# Side-chain changes in an antibody Fv modelled against a Pseudomonas Arm DNA-binding domain-containing protein

The target is an Arm DNA-binding domain-containing protein from Pseudomonas, possibly a single domain of it (residues unprefixed): MGTRMPLTALQVKNAAPRERDYGLADGGGLFLWIRAAGGKSWRFRFRLDAKQSHISLGTVDKVTLAQARGGCARFRRRLLRSYYQ

The starting Fv (heavy chain H:, light chain L:, each numbered sequentially): VH: DVQLQESGPSLVKPSQTLSLTCSVTGDSDSVFLWSWIRKFPGNRLEYMGYVIGSDLLHYNPSLKSRISITRDTSKNQYYLDLNSVTTEDTATYYCANVFLVYWGQGTLVTVSA VL: DIVLTQSPATLSVTPGNSVSLSCRASQSVSNYLHWYQQKSHESPRLLIKAASTRMSGIPSRFSGSGSGTDFTLSINSVETEDFGMYFCQQTYSSSRTFGGGTKLEIK

Backbone model:
Amino acid sequence: MGTRMPLTALQVKNAAPRERDYGLADGGGLFLWIRAAGGKSWRFRFRLDAKQSHISLGTVDKVTLAQARGGCARFRRRLLRSYYQ
Amino acid sequence: DVQLQESGPSLVKPSQTLSLTCSVTGDSDSVFLWSWIRKFPGNRLEYMGYVIGSDLLHYNPSLKSRISITRDTSKNQYYLDLNSVTTEDTATYYCANVFLVYWGQGTLVTVSA
Amino acid sequence: DIVLTQSPATLSVTPGNSVSLSCRASQSVSNYLHWYQQKSHESPRLLIKAASTRMSGIPSRFSGSGSGTDFTLSINSVETEDFGMYFCQQTYSSSRTFGGGTKLEIK
């Protein structure tokens, strides 16, 4: 079974740019997006019908890991209420 | 309960910009996922576009050069701007959540010289 | 864009009889096909989501079936309040297109 390990604040701090943009998952659709140019931002991945989509939850310098997790949980609840009413 | 109300002019001249507001009251968790739809004379419906959160936008390709959907989170309002209108844009305009479960009452906009 | 073709364009029925409304997609939309009712001077109302899931508060005489490209809305024993427009809509693609509608009217 998946041993999905949530991110730590240290992992967020230490995530370095690579040749291409990449993501590190935290769980529940939340992931850290690291741009090749060096910026880091929080994104929430979700499905809208047949298509996977994402929204930004803010940059790492403005939004902490804890705040990103809270934002992700709130957005997920809003999707469920709007979709399955 | 969620309530949606469209507002704006009922008459717009050709070449102008049609601007509408959707005001949302009630369950604020539902205000995050919004779309605009219009119904032409003759009962044809068109999905115009949506906004989810602050930055996920989608516009109908047929409107992409003319349409803007924006929001003001402090007012729980969503806005539709449609540029360079013609008489073909005469329709009843609806705001709705993205899943089309909640609809406004609709507002008729006539484009006429 | 995915084109949805609804037939017939107009369907005349005597109350008490049953009808079927067709929606055909130009390419597969899986089960991302939804049915709406719109009566005169009202906003559309979602009847059936995801091809066959009836929304809360919708009478059991309404049912949806199909998948892929061919979809049907069935109304068993039509009642006088059922007259109006019926639209299908796909959300498989982001264009989220509607069908042209079927007008259900009294015979």

All structures are computed, and every effect on binding is a prediction drawn from them, not a measurement.

## CDR-H2, CDR-L3 and the target's strands

For H:I52L+H:L56V+H:Y102W, the predicted binding outlook is positive, and this mutant becomes the template for further changes. In CDR-H2, H:Leu52 rests against Phe46 and Phe75 as the isoleucine did, while the shorter H:Val56 gives up Phe46 and Ile55. In CDR-H3, H:Trp102 inherits the tyrosine's contact with Gln85. H:Asp55 gains packing on Ile55, but hydrogen bonds to the backbones of Ser56 and Asp49 disappear. The contacts offer no clear reason for the gain, and no one change can be credited.

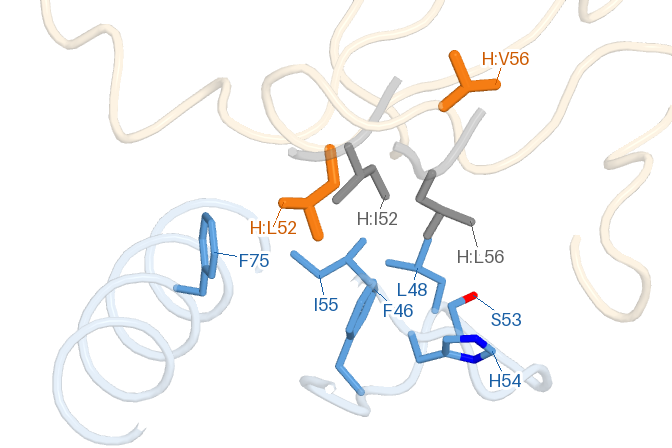
H:I52L and H:L56V near Phe46, Ile55 and Phe75, with old side chains in gray, new ones in orange and target residues in blue. Throughout, dashed lines are the polar contacts of just the one model drawn; the text counts only contacts that most of the models share.

For this binder, L:S94R is predicted to help binding, and it joins the template. The CDR-L3 serine only grazes Lys51, whereas arginine lies against it and hydrogen-bonds to the backbone of Gln52. Its reach and polar tip plausibly outweigh the cost of a neighbouring positive charge.

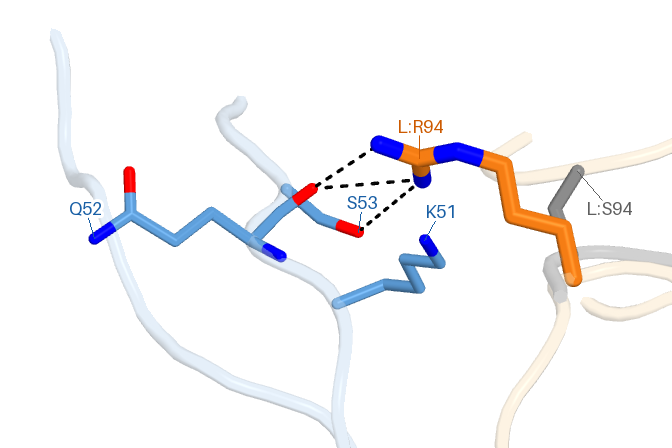
L:S94R beside Lys51, Gln52 and Ser53.

H:D55S is expected to leave binding about as it is, so the template stands. Serine touches Ile55 as aspartate does, although a hydrogen bond from L:Tyr32 to Arg47 is lost. A negative charge seems unnecessary beside this nonpolar target residue.

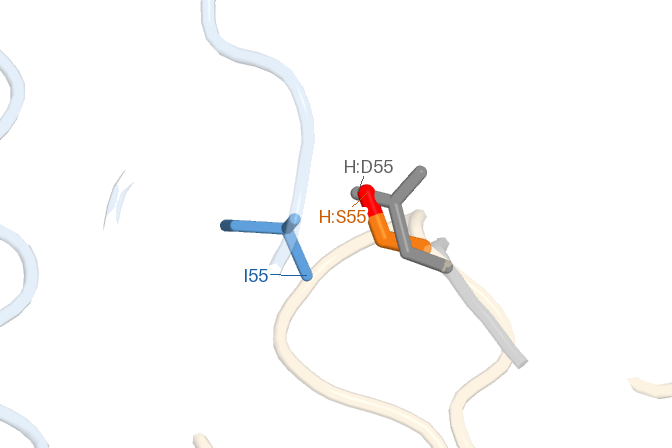
H:D55S beside Ile55.

H:V31L+L:Y92W+L:R94H probably impairs binding severely, according to the model, and is set aside. In CDR-H1, H:Leu31 loses the valine's faint contact with Ser82, while L:Trp92 in CDR-L3 still covers Ala50. L:His94 keeps Lys51 but not the hydrogen bond to Gln52. Elsewhere, H:Trp102 gains Ser82, H:Leu57 leaves Phe46 and L:Tyr32 releases Arg47. Histidine's shorter reach may contribute, but the three effects cannot be separated.

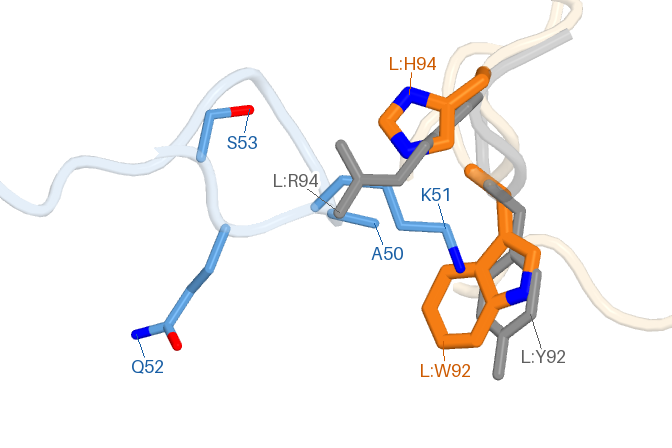
L:R94H and L:Y92W with Ala50, Lys51, Gln52 and Ser53.

The computed outlook for H:D55G+L:Y92K+L:S93A is strongly negative, and the template is retained. In the template these positions meet Ile55, Ala50 and, marginally, Lys51. The mutant cannot be placed reliably on the target, so its contacts are unknown. Glycine may loosen CDR-H2, and lysine replaces a ring with a positive charge near Lys51, but either explanation is conjecture.

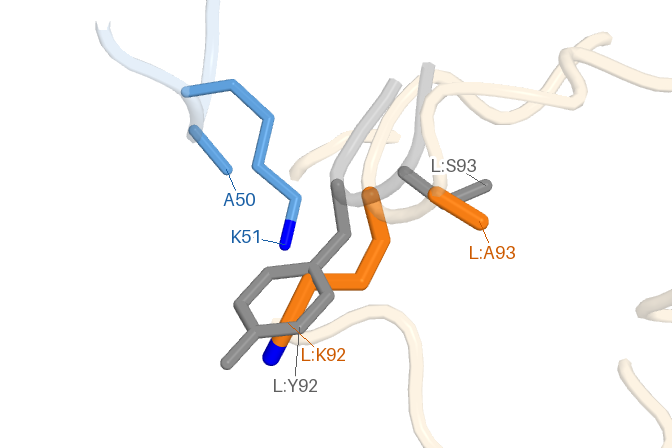
L:Y92K and L:S93A near Ala50 and Lys51.

H:L57Y hinders this binder's predicted binding and is not kept. The CDR-H2 leucine sits against Phe46, whereas tyrosine finds no stable partner. The contacts of H:Leu33 with Leu48 and H:Asp55 with Ile55 also lapse. A rigid ring with a polar tip apparently fits this hydrophobic strand surface less well than leucine.

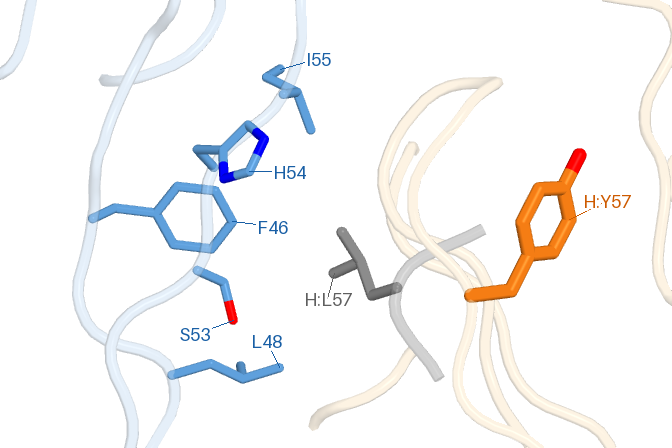
H:L57Y near Phe46, Leu48 and Ile55.

## CDR-H3 and the target's C-terminal loop

H:W34L+H:F99A+H:V101Q is expected to improve binding and becomes the template. Neither residue at H:34 in CDR-H1 engages the target consistently, and both at H:101 merely brush Gln85. Trimming H:Phe99 to alanine surrenders Leu48 and Ser82 but keeps Tyr83. Meanwhile, H:Leu33 gains Tyr83 and a backbone hydrogen bond to Ser82, and H:Asp29 packs against Arg81. H:Tyr50 leaves Leu48, and H:Arg71 no longer lies near the like charge of Arg78. Removing bulk may let CDR-H1 settle against the helix end, though no change is tested alone.

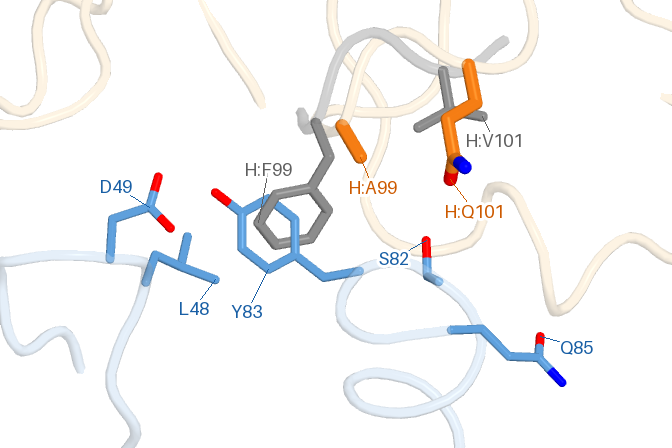
H:F99A and H:V101Q with Leu48, Ser82, Tyr83 and Gln85.

In the model, H:Q101N probably improves binding, and it is carried forward. The shorter amide loses even the slight contact with Gln85, so the benefit appears indirect. Its neighbours H:Ala99 and H:Leu100 gain Tyr84 and Ser82, respectively, and H:Leu52 exchanges Ile55 for Leu79. A small repositioning that improves packing could account for this, despite the loss of backbone hydrogen bonds from H:Ser30 and H:Phe32 to Ser82.

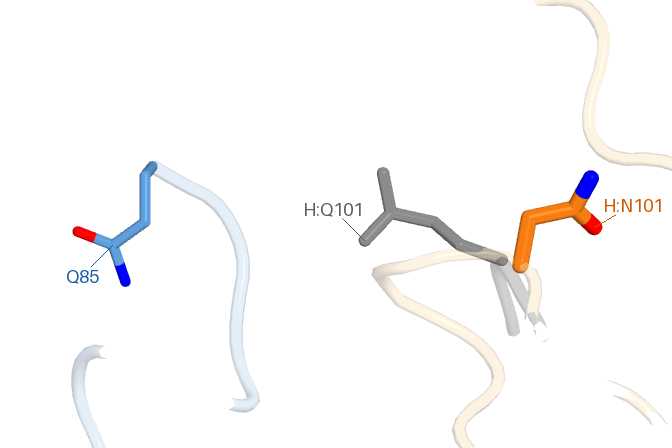
H:Q101N near Gln85.

## The heavy-chain loops along the helix and strands

The reversion H:L52I has a negative predicted binding outlook, so leucine stays. Leucine spans Phe46 on a strand and Phe75 and Leu79 on the helix, while isoleucine meets only the two rings. The two backbone bonds to Ser82 return and L:Arg94 bonds to Ser53, but Tyr84 loses H:Ala99, L:His34 and L:Lys49. Branching next to the backbone seems to suit this hydrophobic cluster less well.

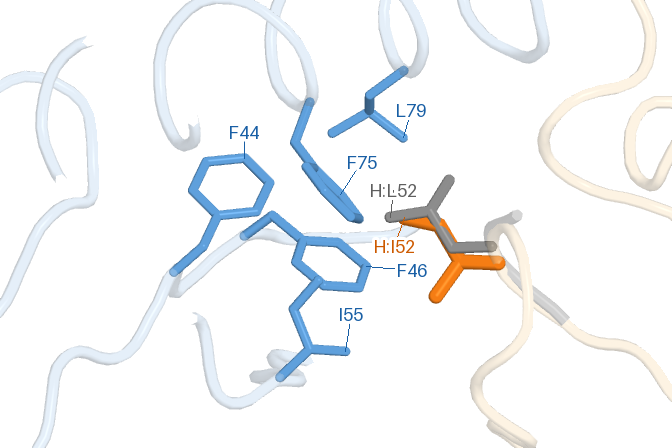
H:L52I among Phe46, Phe75 and Leu79.

For this binder, H:V31M+H:F32N+H:D55K is predicted to hinder binding greatly and is discarded. H:Met31 skims Ser82 as valine does. H:Asn32 retains Arg78 but loses the phenylalanine's contact with Phe75. H:Lys55 keeps Ile55 and adds a hydrogen bond to the Ser56 backbone. Despite some new packing elsewhere, the contacts of H:Leu52 with Leu79, H:Asn97 with Ser82 and H:Ala99 with Tyr84 vanish. Losing the aromatic pairing is one plausible cost among several.

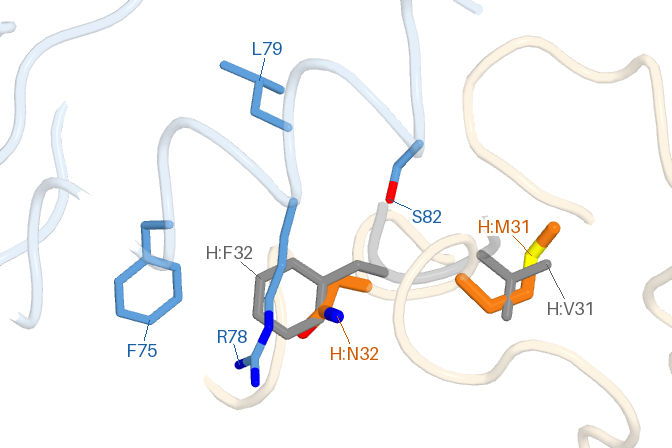
H:F32N and H:V31M beside Phe75, Arg78, Leu79 and Ser82.

H:L33E is expected to weaken binding sharply, leaving the template in place. Leucine contacts Leu48 and Tyr83 while its backbone bonds to Ser82, but the glutamate mutant has no dependable bound arrangement. Burying a polar, charged group between these largely nonpolar side chains would presumably be costly.

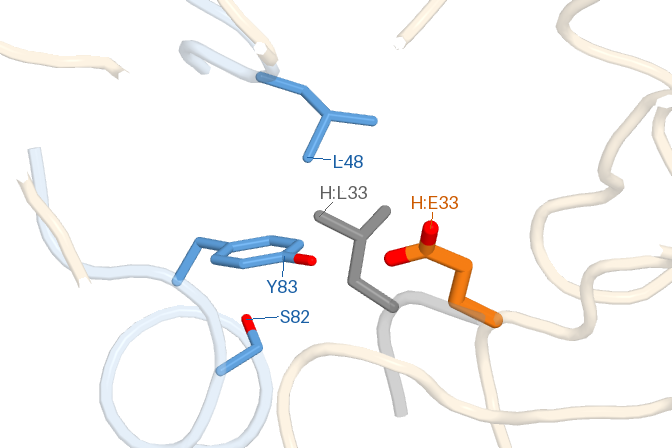
H:L33E near Leu48, Ser82 and Tyr83.

H:V31F probably impairs modelled binding by a wide margin and is dropped. Phenylalanine makes no more contact with Ser82 than valine, and Tyr84 again loses its three partners. The local contacts do not explain the drop. Extra bulk may displace CDR-H1, which would also fit the earlier mutants carrying leucine or methionine here.

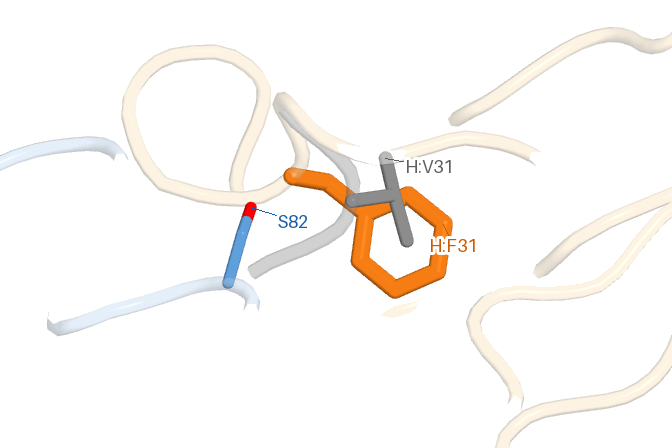
H:V31F beside Ser82.

For H:L52V, the computed binding outlook is strongly negative, and the template is unchanged. Of leucine's three partners, valine keeps only Phe75. H:Val98 gains Tyr83, but packing on Tyr84 and Ser82 diminishes. Branched like isoleucine and one carbon smaller, valine appears too short to bridge strand and helix.

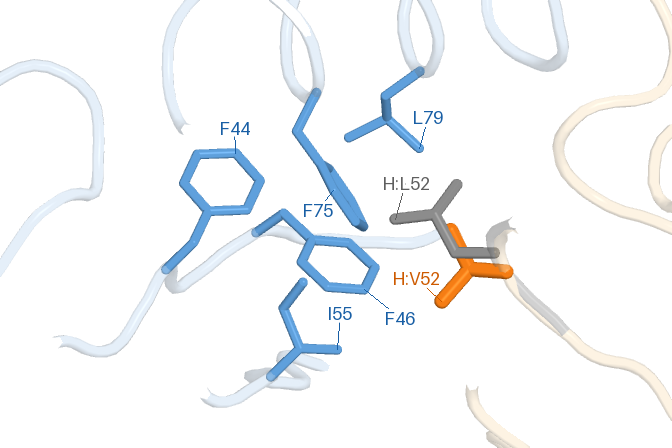
H:L52V among Phe46, Phe75 and Leu79.

H:L57V greatly hinders predicted binding for this binder and is not adopted. Valine loses the leucine's hold on Phe46, and Tyr84 loses the same three partners, although H:Tyr50 regains Leu48. Since both a larger and a smaller residue miss Phe46, this position seems to depend on shape as well as hydrophobicity.

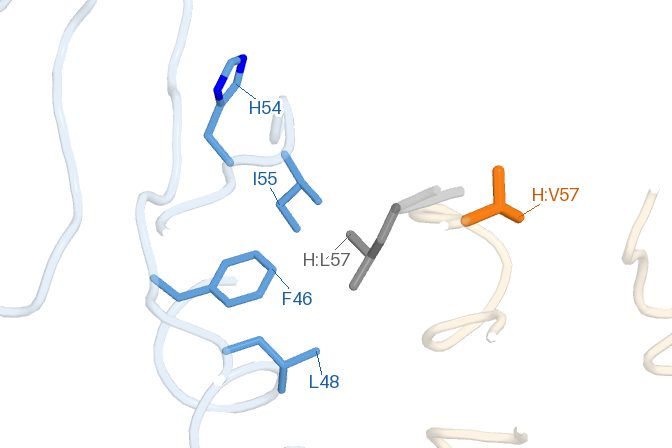
H:L57V near Phe46, Leu48 and Ile55.

H:L33H+H:L100Y+L:H34T is expected to weaken binding severely, and the template is kept. The original residues surround the helix end: H:Leu33 meets Leu48, Ser82 and Tyr83, H:Leu100 meets Ser82 and Tyr83, and L:His34 in CDR-L1 meets Tyr84. The model finds no trustworthy placement for the mutant. A polar residue at H:33, crowding at H:100 or lost cover over Tyr84 could each be responsible.

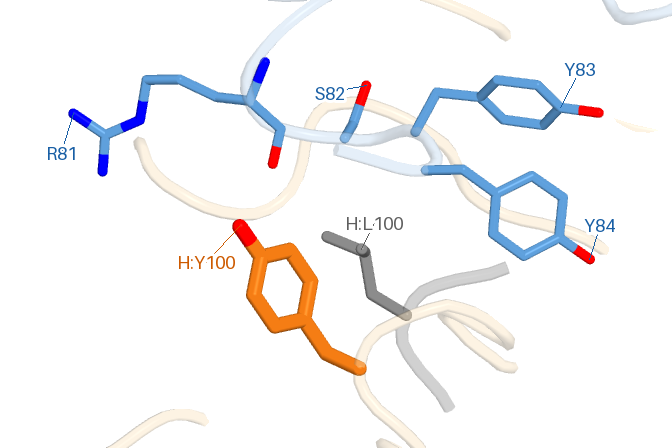
H:L100Y near Arg81, Ser82, Tyr83 and Tyr84, with the mutant superimposed on the template's pose.

## What the target asks of a binder

The best design carries H:W34L+H:I52L+H:L56V+H:F99A+H:V101N+H:Y102W+L:S94R. It has a confidently modelled interface and is predicted to bind far better than the starting Fv.

Its sequence: VH: DVQLQESGPSLVKPSQTLSLTCSVTGDSDSVFLLSWIRKFPGNRLEYMGYVLGSDVLHYNPSLKSRISITRDTSKNQYYLDLNSVTTEDTATYYCANVALNWWGQGTLVTVSA VL: DIVLTQSPATLSVTPGNSVSLSCRASQSVSNYLHWYQQKSHESPRLLIKAASTRMSGIPSRFSGSGSGTDFTLSINSVETEDFGMYFCQQTYSRSRTFGGGTKLEIK

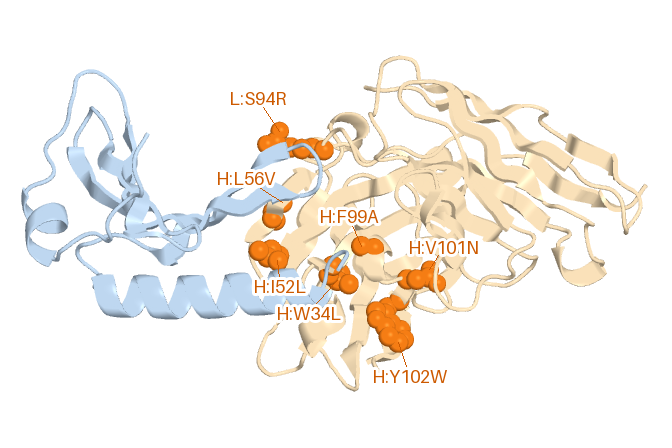
The complete complex, with the target in pale blue, the binder in pale orange and side chains that differ from the start as orange spheres.

The predictions favor well-fitted leucines on the hydrophobic surface formed by the strands and helix. H:Leu52 bridges Phe46, Phe75 and Leu79, H:Leu57 covers Phe46, and H:Leu33 lies against Leu48 and Tyr83. Single changes support all three. H:Phe32 adds a ring beside Phe75, although it is not tested alone.

Around the C-terminal loop, the favored arrangement combines a small H:Ala99, H:Leu100 and a short polar H:Asn101, with L:His34 and L:Lys49 helping to enclose Tyr84. At the Lys51 and Gln52 strand, the predictions favor the long hydrogen-bond donor L:Arg94. Several unchanged residues complete the modelled interface: H:Asp27 and H:Asp29 form salt bridges with Arg81 and Arg78, and H:Asn97, L:Thr91 and L:Arg96 hydrogen-bond to Ser82, Asp49 and Tyr83, respectively. H:55 accepts either aspartate or serine.

The predictions argue against isoleucine or valine at H:52, tyrosine or valine at H:57, a negative charge at H:33 and added bulk at H:31. Several disfavored mutants also lose packing on Tyr84, some through distant changes, which suggests preserving that contact when altering any part of the interface.